The target is arsenate reductase.

Target sequence: MKVYGLRACDTCRKAIRALAEAGHDPVLVDVRETPLDDATRARFLDAFGERLLNTRSTTWRGLPEAERARPPGEILADHPAAMKRPVIETGTGALHLGWDAGVRSALL

Starting antibody Fv, numbered sequentially along each chain: VH: QVQLQESGAGLVKPSETLSLTCGVAGGKINGRLYSWIRQPPGKGLEWIGEIVVGLFTDYNPSLKSRVTISVDTSKSQFSLKLSSVTAADTAVYYCARFAYDVPTRTKNSYWGQGTLVTVSS VL: DIQMTQSPSILSASVGDRVTITCRASQSVGNELAWYQQKPGKAPTLVIYDATNLKSGVPSRFSGTESGTEFTLTISSLQPDDFATYYCQQYFSLPLTFGQGTKLEIK

The two are predicted to dock like this:
């Protein structure tokens, strides 16, 4: 089970802790250290659309208006920290966004 | 069934480093959550820290400057080091695994038997 | 850090009594609270998890409740095997924290 996010992200760490407790063998993919390839980014955008953009992040709010107007895939290629996190990919390839009650109910 | 057993020196001199090892049998170690917890004699339980093996460690802020948790996956062991000990670090030390079984929605806890470490001159 | 405050610190009771131990969290922990039983010289054992769920193999005389940040452990008819020290523990956020304990003694 892959957890895409940032090593310092509290929500990512909480998700990983819970998944490890549940025996799901989580793996962290830090998207700054290991940028998403184009195919993976496209799969995430297909699944979540604009929900994948963390418009409340300091990274997003620090972007010029022209930059925020670009296609989401280009924005996330240049600014990985603007991705909403975590994105959780199961062994079967199912994708989940965030760590809310719905995601916890599905995975725990 | 997961079985845990603490080992290490039961007597440590002040200012030295307390070092314990927890052997893990009957369970997977990689990608799993393991913890250290201590209990001073006659007192309550204190969480020292935990490791998600292969990922990260987290420590109690009260001990963070002195504690290191590490793993040797080839031996199915994880370890505790606590530096600069004083008499206040005298306690029974437990290693533990907390697990949640998703199909049955049950929480399990697995604890070692505990080992007393005395800090004395 | 989330503080867990147990009351009472010591509880004297007789076999057959109904006893209740209270644990109060300093902030919300949702239902992520456990109750542990510990006998002298032994490691703690899980009694209740997720605030109200009875661990398999624990007698049905044990029960847990949750109301906001207040949690209770109740033993409906105390048995000789139940004399022990009980701890609540929150696992909502790190650091994990325990209550200071309640020693349940025979009267």
């Amino acid at each position: 089970m892959k957890v895409y996010g940032l090593r310092a992200c509290d929500t990512c760490r909480k998700a990983i802790r819970a998944l490890a407790e549940a025996g799901h063998d989580p793996v962290l993919v830090d998207v700054r250290e290991t940028p998403l390839d184009d195919a993976t980014r496209a799969r995430f955008l297909d699944a979540f659309g604009e929900r994948l953009l963390n418009t409340r992040s300091t990274t997003w709010r620090g972007l010029p208006e022209a930059e925020r107007a670009r296609p989401p895939g280009e924005i996330l290629a240049d600014h990985p920290a603007a991705m909403k996190r975590p994105v959780i990919e199961t062994g079967t390839g199912a994708l989940h966004l965030g760590w809310d009650a719905g995601v916890r109910s599905a995975l725990l | 069934q997961v079985q845990l057993q603490e080992s290490g020196a039961g007597l440590v001199k002040p200012s030295e480093t307390l070092s314990l090892t927890c052997g893990v049998a009957g369970g997977k170690i990689n990608g799993r959550l393991y913890s250290w917890i201590r209990q001073p004699p006659g007192k309550g339980l204190e969480w020292i820290g935990e490791i998600v093996v292969g990922l990260f460690t987290d420590y109690n802020p009260s001990l963070k400057s002195r504690v290191t948790i590490s793993v040797d996956t080839s031996k199915s062991q994880f370890s505790l080091k606590l530096s600069s000990v004083t008499a206040a670090d005298t306690a029974v030390y437990y290693c533990a695994r907390f697990a949640y079984d998703v199909p049955t929605r049950t929480k399990n806890s697995y604890w070692g038997q505990g080992t007393l470490v005395t800090v004395s001159s | 850090d989330i503080q867990m405050t147990q009351s009472p610190s010591i509880l004297s009771a007789s076999v057959g009594d109904r006893v209740t131990i209270t644990c109060r969290a300093s902030q919300s922990v949702g239902n992520e609270l456990a109750w542990y039983q510990q006998k002298p010289g032994k490691a703690p054992t899980l009694v209740i998890y997720d605030a109200t769920n009875l661990k398999s193999g624990v007698p049905s005389r044990f029960s847990g409740t949750e109301s906001g940040t207040e949690f209770t452990l109740t033993i409906s008819s105390l048995q000789p095997d139940d004399f022990a020290t009980y701890y609540c523990q929150q696992y909502f956020s790190l650091p994990l924290t325990f209550g200071q304990g309640t020693k349940l003694e025979i009267k």

All structures and binding outcomes described here were computed rather than measured.

## Candidate 1: heavy-chain L55V

Heavy-chain L55, in CDR-H2, rested against target P26 and V27. L55V was predicted to make binding much stronger, and this candidate became the parent. The valine packed against target helix residue I16 instead, suggesting that a shorter hydrophobic side chain fitted this surface better.

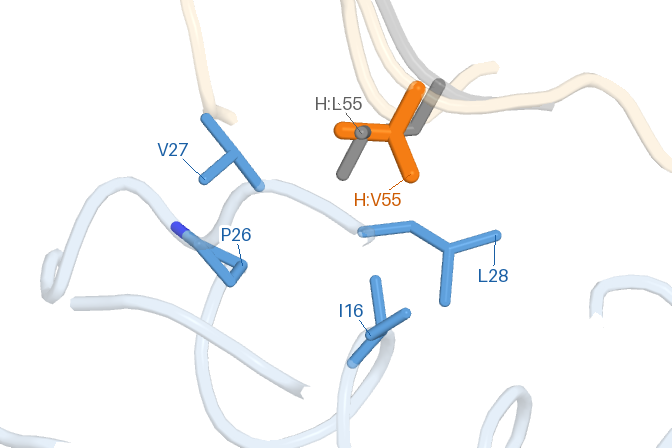
Heavy-chain L55V, with the old side chain gray, the new one orange, and target I16, P26, V27 and L28 blue. Only one of the repeated predictions is pictured each time, with dashes for its possible hydrogen bonds; a bond that most other predictions lack is treated as absent in the text.

## Candidate 2: heavy-chain E50Q and V102W

Heavy-chain E50 in CDR-H2 formed a salt bridge with target R17, while V102 in CDR-H3 touched target L108. Compared with the parent, the binder carrying E50Q and V102W showed a predicted loss of affinity. Neutral Q50 only grazed R17, and bulky W102 found no stable partner. Either loss could have been responsible.

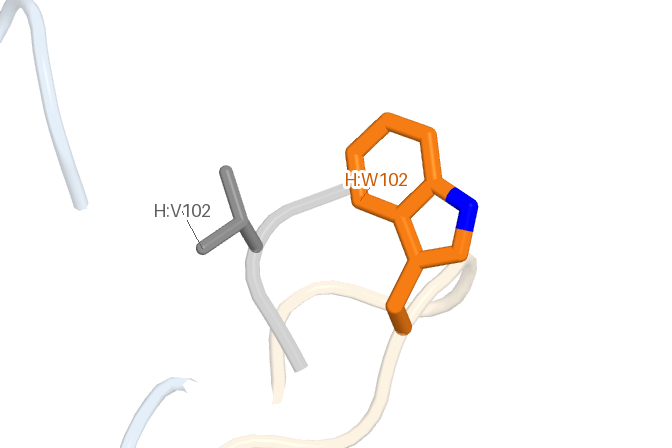
Heavy-chain V102W, with the parent laid onto the new pose and no target residue close enough to draw.

## Candidate 3: heavy-chain G31Y and R32E

In heavy-chain CDR-H1, G31 lightly brushed target A20, D25 and P26, while R32 lay against target G23 and paired with D25. Modelling suggested that G31Y with R32E severely hindered recognition. No reliable pose emerged. A glutamate near acidic D25 might be repelled and a tyrosine crowded, but the effects were not separated.

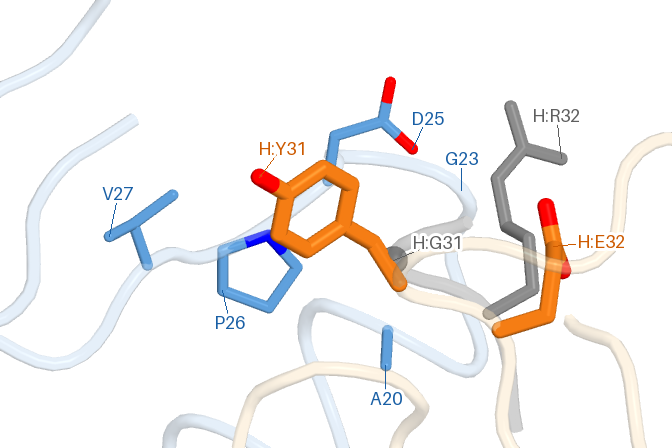
Heavy-chain G31Y and R32E with target A20, G23, D25, P26 and V27.

## Candidate 4: heavy-chain G31R

Heavy-chain G31, in marginal contact with the target around D25, was next substituted alone. For the G31R variant, predicted binding deteriorated. The arginine packed against D25, and heavy-chain R32 gained hydrogen bonds to the backbone of target G23 and H24, but heavy-chain K28 stopped packing against D25. The added side chain may have crowded this loop.

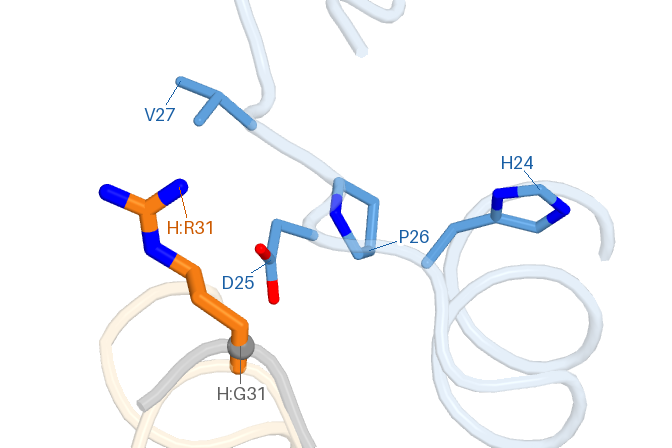
Heavy-chain G31R with target H24, D25, P26 and V27.

## Candidate 5: heavy-chain A99K

Heavy-chain A99, in CDR-H3, scarcely reached target E21. If tested, A99K would be expected to come out about level with the parent, which was retained. The lysine engaged E21 no more closely, and heavy-chain K107 lost its salt bridge to that residue. The added charge was apparently not placed where it could pair.

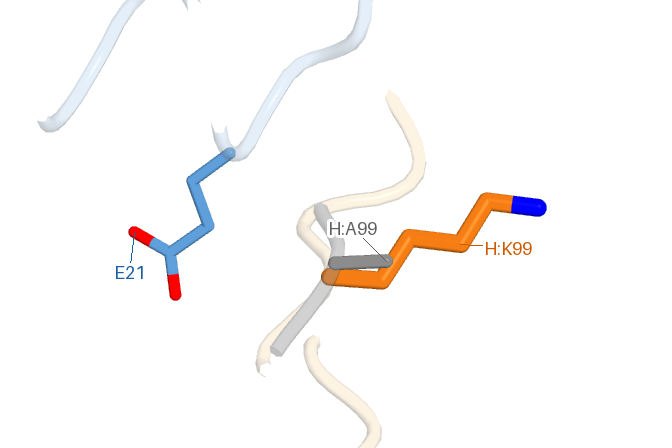
Heavy-chain A99K with target E21.

## Candidate 6: heavy-chain F56E and Y100N

Heavy-chain F56 in CDR-H2 covered target R13 and I16. Heavy-chain Y100 in CDR-H3 packed against target E21, A22 and L108 and shared a backbone hydrogen bond with E21. With F56E and Y100N, the modelled binder greatly underperformed the parent and could not be placed confidently. Smaller polar side chains probably sacrificed aromatic packing at one or both sites.

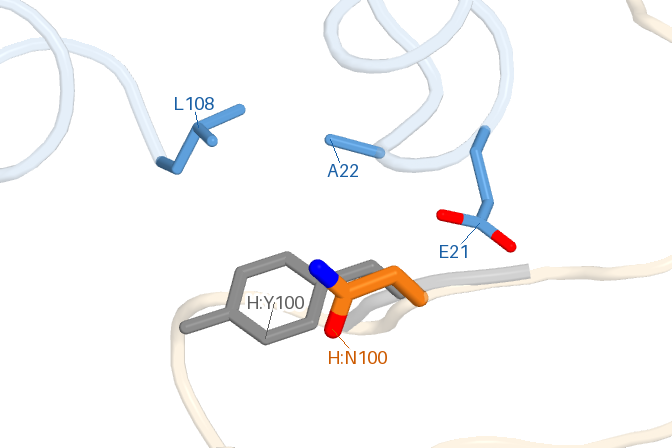
Heavy-chain Y100N with target E21, A22 and L108.

## Candidate 7: heavy-chain V55K

The parent's heavy-chain V55 sat against target I16. V55K was predicted to make binding much weaker. There was no dependable pose to inspect, but a long, charged side chain plausibly suited this hydrophobic spot poorly, consistent with the preference for compact valine over leucine.

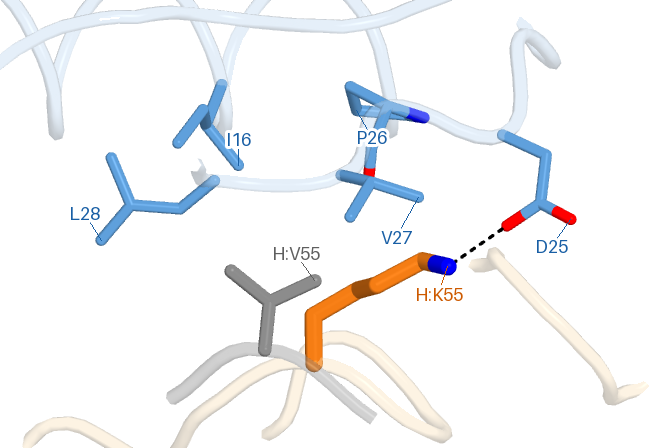
Heavy-chain V55K with target I16 and D25 through L28.

## Candidate 8: heavy-chain K28S and G31S

Heavy-chain K28 in CDR-H1 packed against target D25 and formed a salt bridge with it, whereas heavy-chain G31 hardly touched it. Relative to the parent, K28S with G31S lowered predicted affinity. S31 hydrogen-bonded to D25, but S28 made no lasting contact, and heavy-chain T57 lost its backbone hydrogen bond to target R13. The new bond apparently did not offset the other changes.

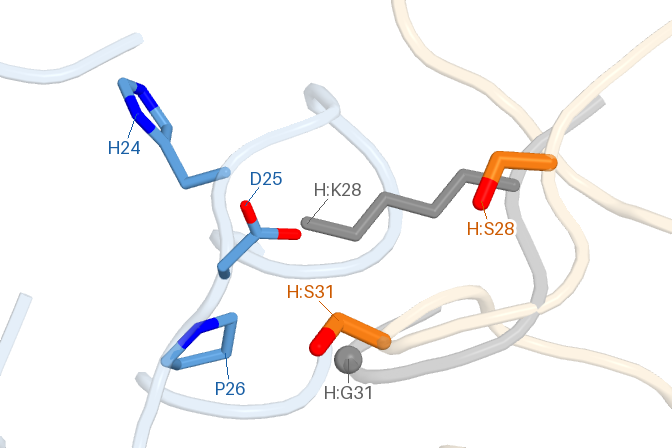
Heavy-chain G31S and K28S with target H24, D25 and P26.

## Candidate 9: light-chain L96I

Light-chain L96, in CDR-L3, leaned on target R17. The model suggested that L96I left recognition essentially unaffected, and the parent was kept. The isoleucine only skimmed R17, implying that the leucine's packing contributed little.

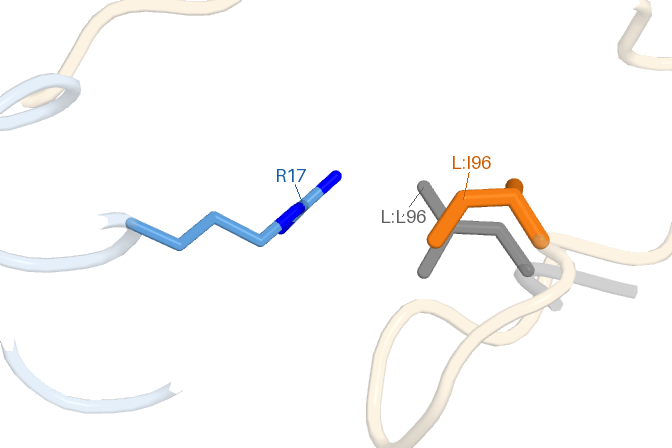
Light-chain L96I with target R17.

## Candidate 10: heavy-chain G31T

Heavy-chain G31 lay just within reach of target A20, D25 and P26. For the G31T variant, binding was predicted to worsen. The threonine packed against D25 and hydrogen-bonded to it, while heavy-chain K28 lost its packing there. These contacts alone did not explain the decline. Since arginine also fared worse, the loop may depend on glycine's small size or backbone freedom.

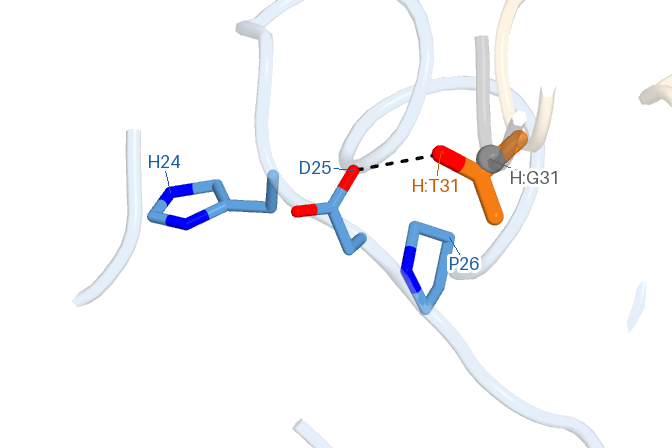
Heavy-chain G31T with target H24, D25 and P26.

## Candidate 11: light-chain L96R

Light-chain L96, still packed against target R17, was this time replaced by a charged residue. L96R came out ahead in predicted binding and became the new parent.

The arginine formed a salt bridge with target E21, while heavy-chain K107 lost its own. Heavy-chain L33 gained packing against E21, as did heavy-chain V52 and F56 against R17. Together, these gains probably outweighed the cost of placing a positive charge near R17.

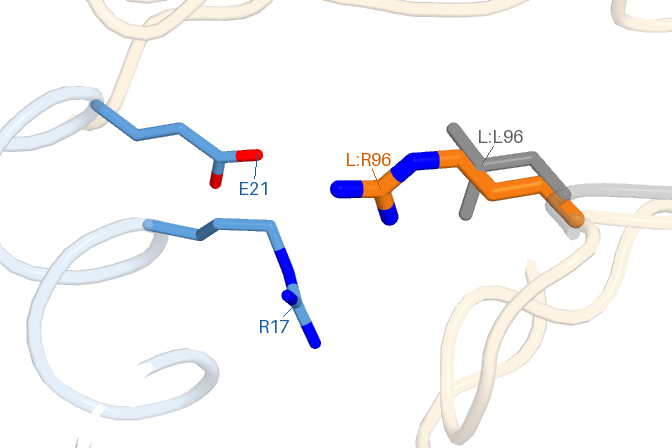
Light-chain L96R with target R17 and E21.

## Candidate 12: heavy-chain K28P and K107R

Heavy-chain K28 held a salt bridge with target D25, while K107 in CDR-H3 now had only faint contact with target E21. With K28P and K107R, the modelled binder outperformed the parent, and both substitutions were carried forward.

R107 formed a salt bridge with E21, and P28 had no consistent target contact. Heavy-chain R32 also lost its salt bridge with D25 but hydrogen-bonded to the backbone of target G23, while the backbone of heavy-chain G31 bonded to D25. Arginine's reach, a loop stiffened by proline, or both may have helped.

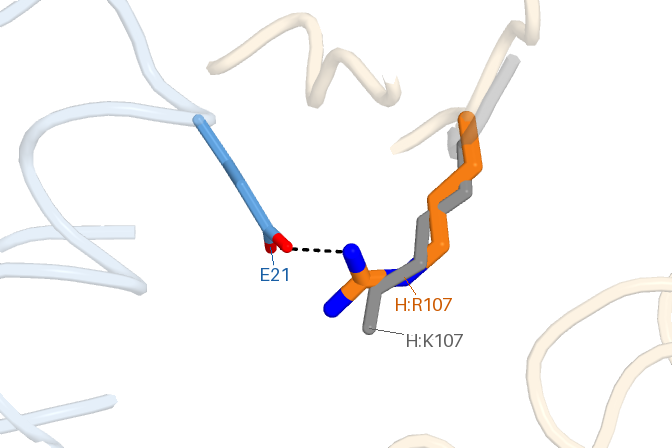
Heavy-chain K107R with target E21.

## Candidate 13: heavy-chain G31N and R107I

In this parent, heavy-chain G31 made a backbone hydrogen bond to target D25, and heavy-chain R107 paired with target E21. G31N with R107I was predicted to make binding far weaker, and the pose was uncertain. Isoleucine cannot form a salt bridge, and earlier replacements of this glycine had been unfavorable, so both substitutions could have contributed.

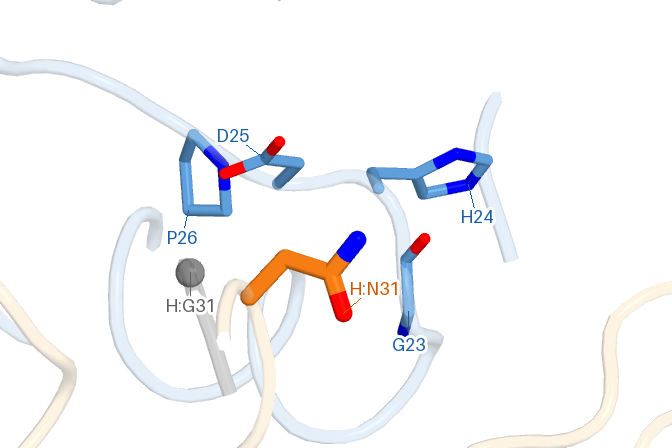
Heavy-chain G31N laid onto the parent's pose, with target G23, H24, D25 and P26.

## Candidate 14: heavy-chain R105V and light-chain L94E

Heavy-chain R105 in CDR-H3 hydrogen-bonded to the backbone of target S105 and L108, and light-chain L94 in CDR-L3 rested on target R17. Compared with the parent, the binder carrying R105V and L94E showed a large loss of predicted affinity.

E94 kept the packing and added a salt bridge with R17, but V105 made no sustained contact, and heavy-chain L33, V52 and Y100 each lost some packing. Removing the arginine's anchor, partly burying a glutamate, or both may have cost more than the new bridge returned.

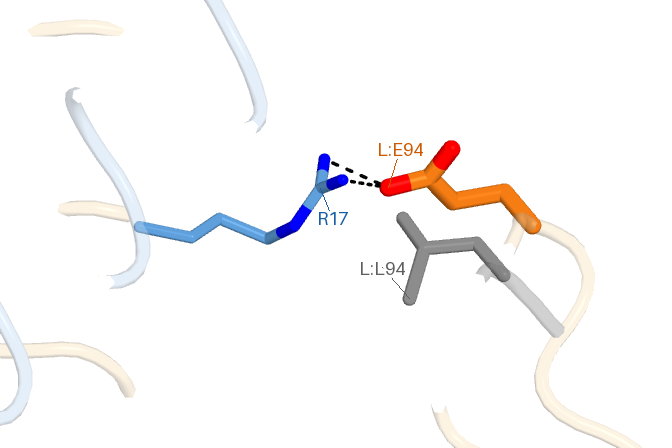
Light-chain L94E with target R17.

## Candidate 15: heavy-chain R32P

Heavy-chain R32 packed against target G23 and hydrogen-bonded to its backbone. Modelling suggested that R32P strongly hindered recognition. With no trustworthy pose, the cause remained uncertain, but proline cannot donate that hydrogen bond and may also have distorted CDR-H1.

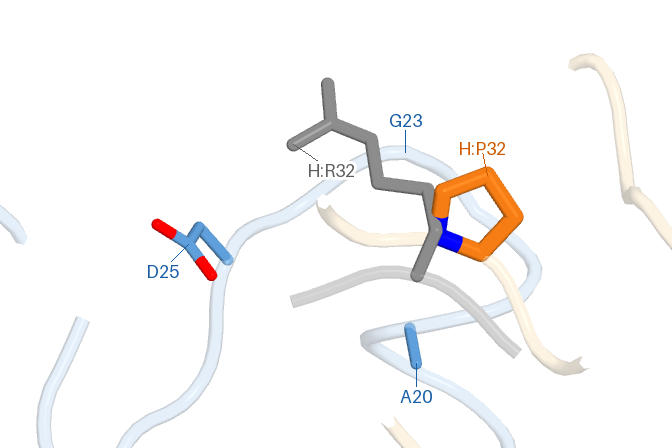
Heavy-chain R32P with target A20, G23 and D25.

## Candidate 16: heavy-chain R97K and R107W

In heavy-chain CDR-H3, R97 only grazed target A20, E21 and G23, while R107 formed a salt bridge with E21. For the variant with R97K and R107W, predicted binding deteriorated. K97 had no stable target contact, and W107 packed against E21 without balancing its charge. The lost salt bridge was a likely cause, although a contribution from R97K could not be excluded.

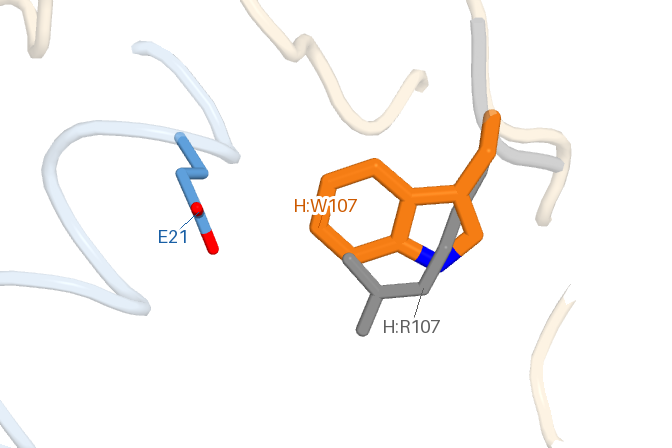
Heavy-chain R107W with target E21.

## The resulting design

Candidate 12 was the best overall, with far stronger predicted binding than the starting antibody. It carried heavy-chain K28P, L55V and K107R together with light-chain L96R.

Final sequence: VH: QVQLQESGAGLVKPSETLSLTCGVAGGPINGRLYSWIRQPPGKGLEWIGEIVVGVFTDYNPSLKSRVTISVDTSKSQFSLKLSSVTAADTAVYYCARFAYDVPTRTRNSYWGQGTLVTVSS VL: DIQMTQSPSILSASVGDRVTITCRASQSVGNELAWYQQKPGKAPTLVIYDATNLKSGVPSRFSGTESGTEFTLTISSLQPDDFATYYCQQYFSLPRTFGQGTKLEIK

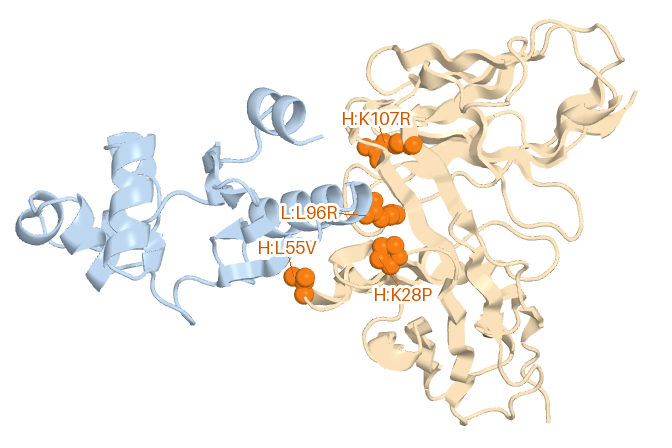
The final complex, with the target pale blue, the binder pale orange and side chains that differ from the start as orange spheres.

## What the predictions favored

Along the target helix from R13 to E21, the predictions favored hydrophobic packing flanked by complementary charges. Compact heavy-chain V55 suited target I16, with aromatic F56 and aliphatic L33 and V52 of the same chain covering the helix. Acidic heavy-chain E50 and D58 met target R17, D58 also met target R13, and light-chain E32 paired with target K14. Target E21 was best served by arginines at light-chain 96 and heavy-chain 107, although the latter was never changed alone.

Around target G23 and D25, the favored arrangement kept glycine at heavy-chain 31 and arginine at 32. Near target L108, it kept aromatic Y100, small hydrophobic V102 and the hydrogen-bond donor R105, all on the heavy chain and all varied only in paired substitutions.

On the heavy chain, the predictions argued against replacing G31, placing proline at 32, or putting a longer or charged side chain at 55. They also disfavored combinations that removed the aromatic rings or the charges at 50, 105 or 107. An added hydrogen bond or salt bridge did not by itself ensure stronger predicted binding.